Designing a minibinder against a Rieske domain-containing protein

The target is a Rieske domain-containing protein from Gammaproteobacteria.

Target sequence: MAYQVLEKLHRLQDGFIQSYRVGTVDVLLVQWQGRLYGFHNHCPHQGAPLHHGAVFDGVIRCPLHGLEYRLEDGEPITGFSGTLKRIDLIYEGATVGVDLSGMPLG

Starting binder sequence: GRRRRELEERFEEYLRRFRALSRYMREQRDRGADEEELRDNRQYYRRMKRNLERLREALGLSKAEFERRLGLR

All structures and effects on binding here are computed predictions, not measurements.

1. Which better describes the Y44W mutant, altered in helix 2: a stronger binder than the starting design, our first baseline, or a weaker one? Result: A much weaker one, as predicted. Binder Y44 rests against target L9 and H10, whereas the tryptophan mutant cannot be placed reliably on the target. The larger ring may not fit there.

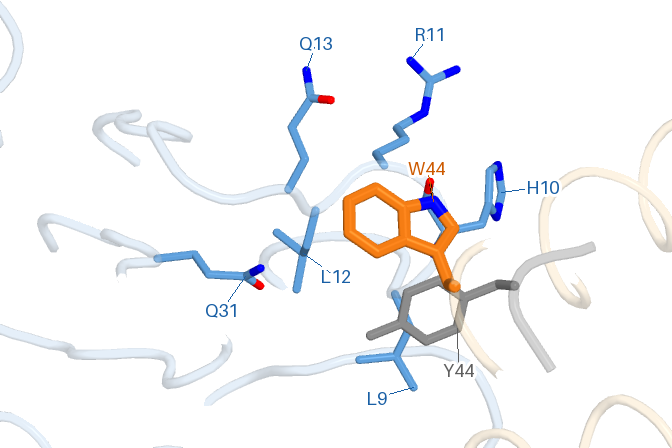
Y44W near target L9, H10 and L12, with the old side chain gray, the new one orange and target residues blue. These views use one predicted model apiece and draw its polar contacts as dashes; the text goes by what most predictions agree on, which may be fewer bonds.

2. In which direction does Y14R, in helix 1, push binding? Result: Sharply downward, in the prediction. Arginine keeps the tyrosine's contact with target G34 and adds a hydrogen bond to its backbone, but binder E9 stops packing against target R35. The added bond apparently cannot make up for the aromatic ring.

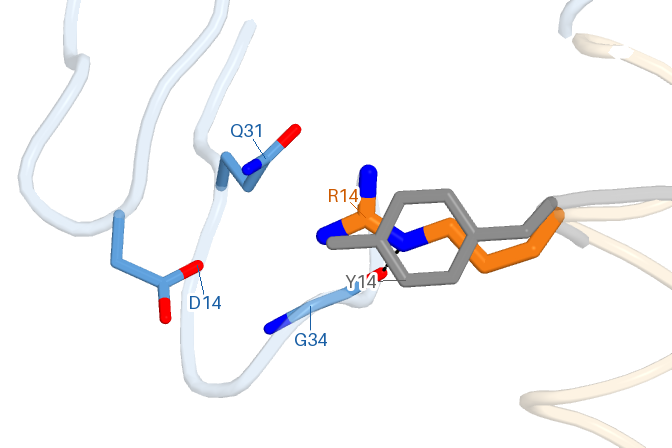
Y14R with target D14, Q31 and G34.

3. Would R16N, in helix 1, help or hurt the interaction with the target? Result: It is predicted to hurt badly. Both side chains lie against target Y91, and binder R17 even gains contact with target L36, so the contacts do not explain the loss.

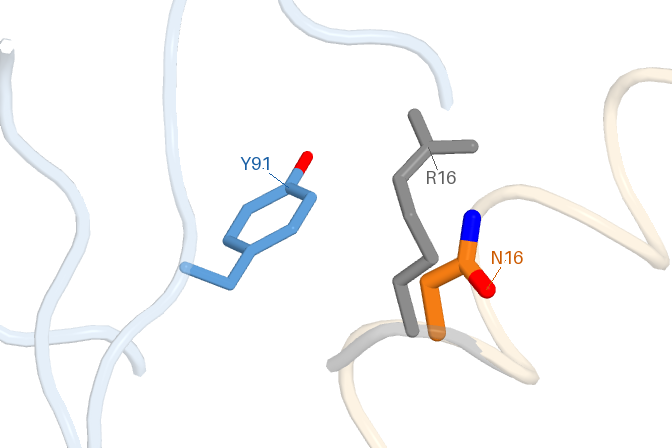
R16N beside target Y91.

4. Is the helix 1 mutant R17M a stronger or weaker binder than the baseline? Result: Far weaker, as modelled. Binder R17 touches target L9 and Y91 and hydrogen-bonds to target Q31, Y91 and the G34 backbone. Methionine cannot reproduce that polar network, which probably explains why no dependable complex emerges.

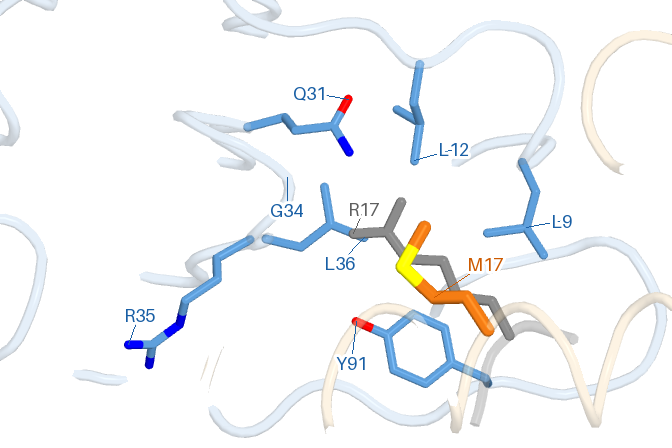
R17M among target L9, Q31, G34 and Y91.

5. Which way does A20L, in helix 1, move binding? Result: Predicted binding falls steeply. The methyl group of binder A20 sits against target Y91, and with leucine the binder's placement becomes uncertain. There may be room for only a small side chain.

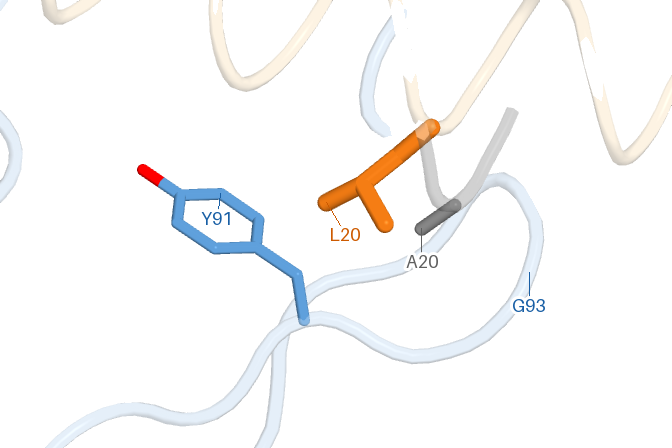
A20L with target Y91 and G93.

6. Does E13V, in helix 1, help or hurt the interaction? Result: It is expected to hurt greatly. Binder E13 leans on target Y91 and hydrogen-bonds to both that residue and the target L36 backbone. Valine's side chain can form neither bond, and the mutant finds no convincing bound arrangement.

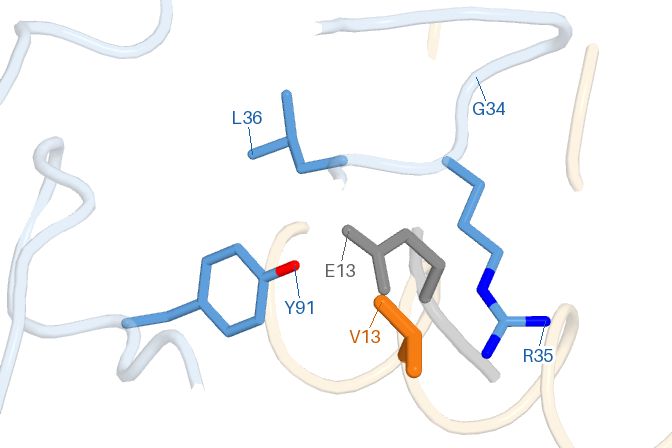
E13V near target R35, L36 and Y91.

7. Does E13I make a stronger binder or a weaker one? Result: A far weaker one, by prediction. Isoleucine also cannot supply glutamate's hydrogen bonds to target L36 and Y91, and the docking is again unreliable. A greasy, beta-branched side chain may suit neither this partly polar spot nor the helix.

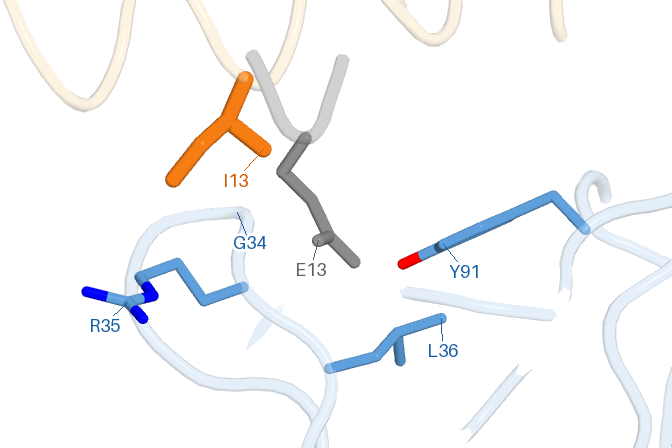
E13I near target R35, L36 and Y91.

8. In which direction does A20K push binding? Result: Far downward, as computed. Alanine's contact with target Y91 gives way to a complex too uncertain to interpret. Since charged lysine and hydrophobic leucine both fare poorly, size is the likelier problem.

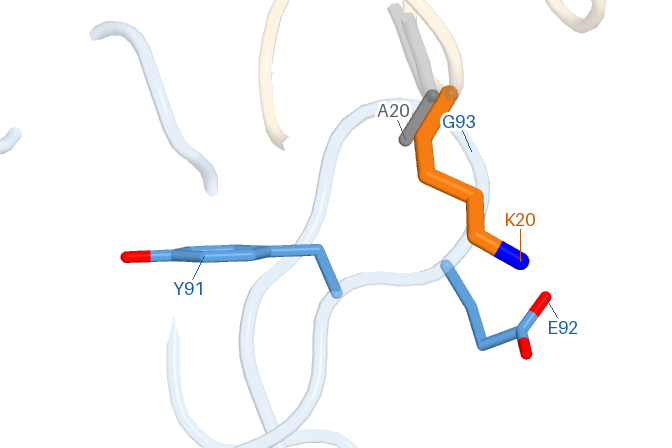
A20K with target Y91, E92 and G93.

9. Would E9A, in helix 1, help or hurt? Result: It is predicted to help, and E9A joins the baseline. Binder E9 forms a salt bridge with target R35 but also lies near the negative charge of target E72. Alanine gives up the bridge while still touching that arginine, so relief from repulsion may outweigh the lost attraction. Its preference for helices could also contribute.

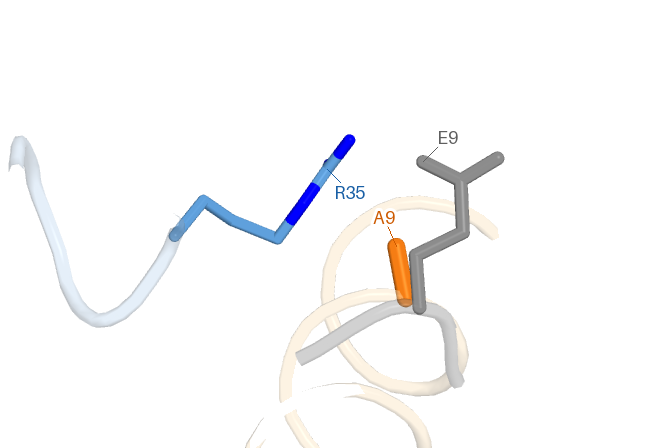
E9A beside target R35.

10. Which better describes Y14D: stronger than the new baseline, or weaker? Result: Much weaker, in the prediction. Binder Y14 covers target G34, while aspartate leaves the binding geometry unresolved. Together with Y14R, this suggests that the glycine's exposed backbone favors a broad ring over either charge.

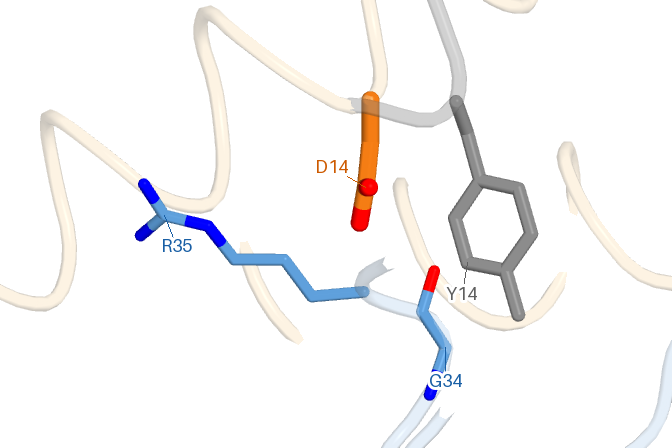
Y14D with target G34 and R35.

11. Where does Y24L, in helix 1, send binding? Result: Modelled binding drops a long way. Binder Y24 lies across target G93 and A94, and the leucine mutant has no trustworthy fit. These small target residues may offer a shallow surface better matched by a flat ring.

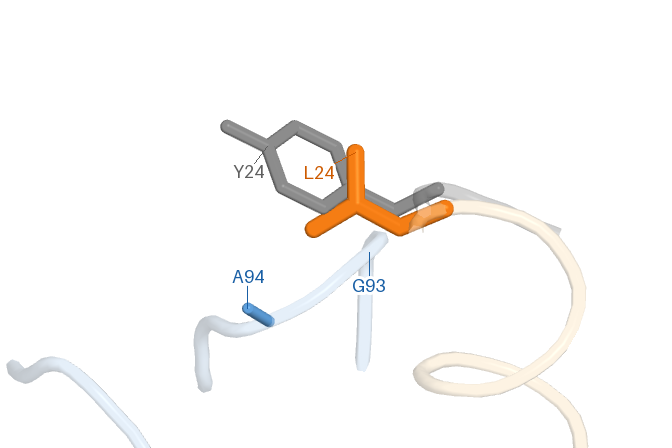
Y24L with target G93 and A94.

12. Would R16A help or hurt the interaction? Result: Neither, really; predicted binding is about the same, and the baseline keeps R16. Alanine touches target Y91, as arginine does. The long, charged side chain thus seems dispensable, and the earlier loss may reflect something particular to asparagine, such as its low helix propensity.

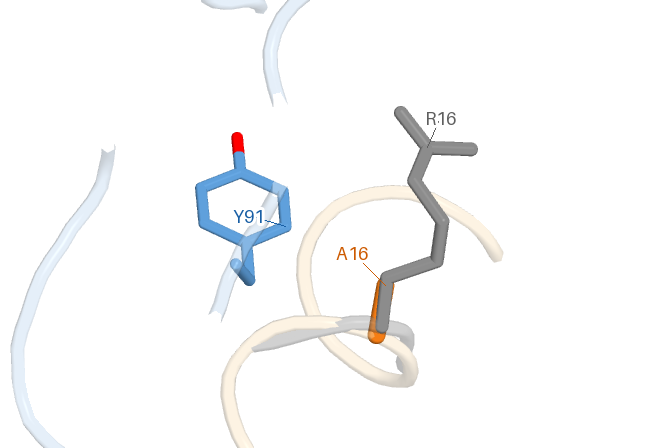
R16A beside target Y91.

13. Is the helix 1 mutant L21I stronger or weaker than the baseline? Result: It is predicted to be far weaker. Binder L21 contacts target A94 and shares a backbone hydrogen bond with target G93, whereas isoleucine only grazes target L9 and G93. Binder A9, R17 and A20 also lose their packing against target R35, L9 and Y91, respectively. Branching closer to the backbone may unsettle how the whole helix sits.

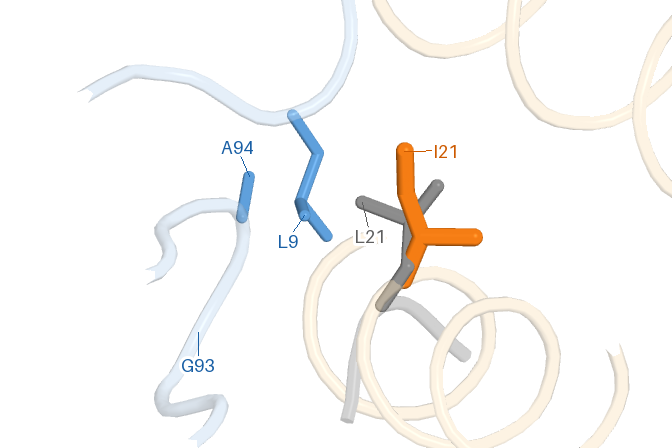
L21I among target L9, G93 and A94.

14. In which direction does D40K, in helix 2, push binding? Result: Upward, as computed, so D40K is carried forward with E9A. Lysine keeps aspartate's contact with target H10. Nearby, binder E37 now meets target K8 and hydrogen-bonds to target H10, although binder R10 loses contact with target R35. The benefit may be indirect, arising from better engagement of helix 2.

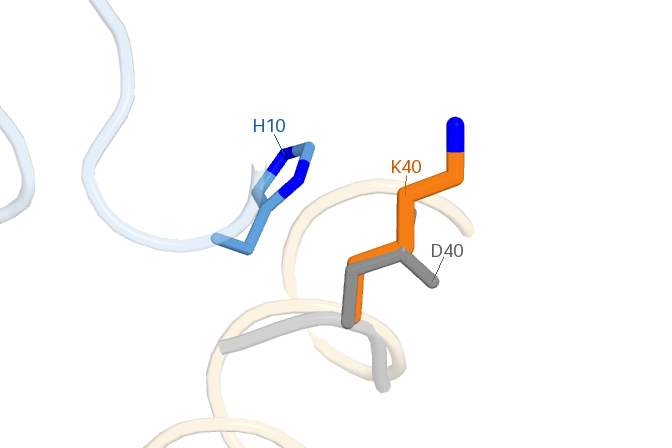
D40K beside target H10.

15. Does Y44V help or hurt the interaction? Result: It hurts severely, in the prediction. Valine still reaches target L9 and H10, and binder R10 regains target R35. However, binder E13, R17 and E37 no longer pack against target R35, L9 and K8, respectively. With tryptophan also disfavored, tyrosine may have the size and shape that seat the surrounding interface.

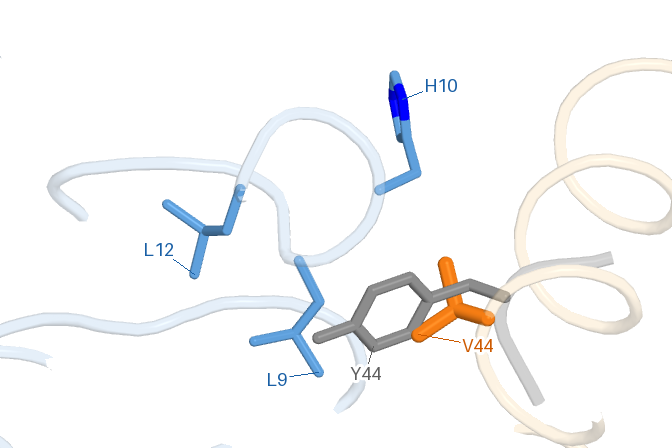
Y44V with target L9, H10 and L12.

16. Which better describes the E13S mutant: a stronger binder than the baseline, or a weaker one? Result: A stronger one, as predicted, and E13S enters the baseline. Before the substitution, binder E13 touches target R35 and Y91 and hydrogen-bonds to the latter; serine retains only the arginine contact. Binder R17 loses its hydrogen bond to target Y91 but gains contact with target L36, binder R10 returns to target R35, and binder R47 hydrogen-bonds to the target L12 backbone. A small polar residue may let its neighbors settle in a way that valine and isoleucine, tried on an earlier baseline, do not.

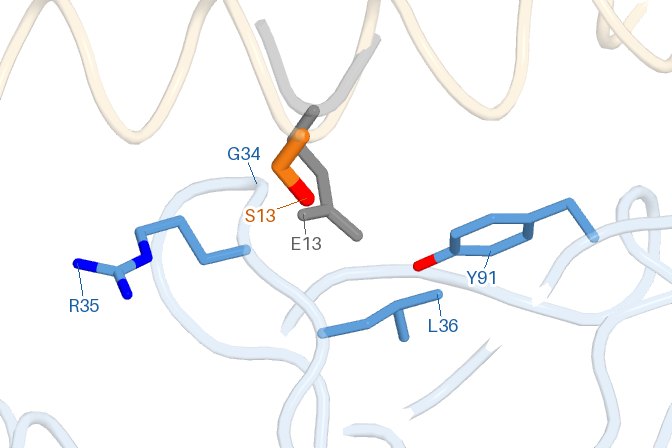
E13S near target R35, L36 and Y91.

17. Which way does R10Q, in helix 1, move binding? Result: Predicted binding roughly stays put, and the baseline retains R10. Arginine touches target Q33 and R35 and hydrogen-bonds to the former, while glutamine touches only target R35. The contacts with target Q33 therefore appear to contribute little.

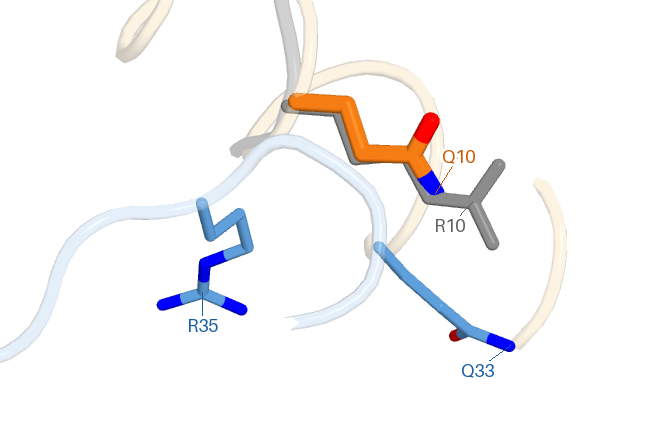
R10Q with target Q33 and R35.

18. Would Y24H help or hurt the interaction? Result: Neither; modelled binding is comparable, so Y24 stays. Histidine covers target G93 and A94, as tyrosine does. Set beside the large loss with leucine, this supports the idea that a flat ring is what matters here.

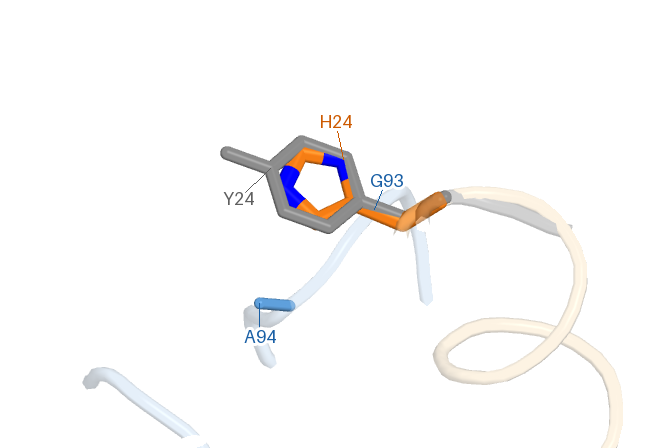
Y24H with target G93 and A94.

The best design overall carries E9A, E13S and D40K, and it is predicted to bind far better than the starting design, with a confidently modelled interface.

Final binder sequence: GRRRRELEARFESYLRRFRALSRYMREQRDRGADEEELRKNRQYYRRMKRNLERLREALGLSKAEFERRLGLR

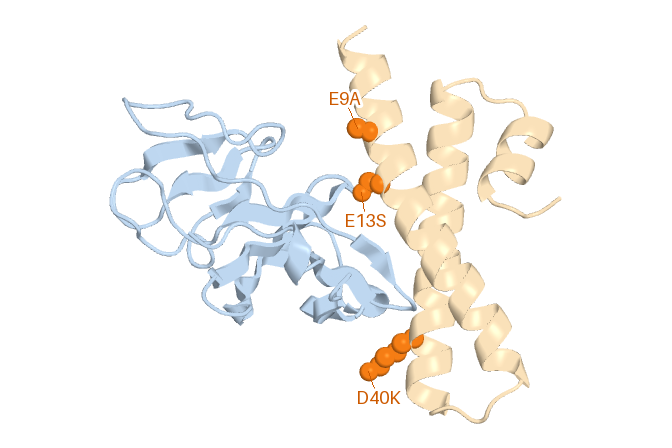
The whole final complex, with the target pale blue, the binder pale orange and the side chains changed by E9A, E13S and D40K as orange spheres.

What does this target want from a binder? Along helix 1, the predictions favor an arginine at binder position 17, hydrogen-bonded to target Q31 and the G34 backbone and nestled against target L9, L36 and Y91. Around it, they favor tyrosine at 14 over target G34, a small alanine at 20 against target Y91, leucine at 21 against target A94, and a flat ring, tyrosine or histidine, at 24 across target G93 and A94. On helix 2, they favor tyrosine at 44 against target L9 and H10.

The predicted gains all come from replacing acidic binder residues: alanine at 9 and serine at 13 beside target R35, and lysine at 40 beside target H10. Binder position 10 tolerates glutamine, and 16 tolerates alanine though not asparagine. Elsewhere on the binder, the predictions argue against bulk at 20, beta-branched residues at 13, 21 or 44, tryptophan at 44, a charge at 14, leucine at 24, and trading the polar tip of R17 for methionine.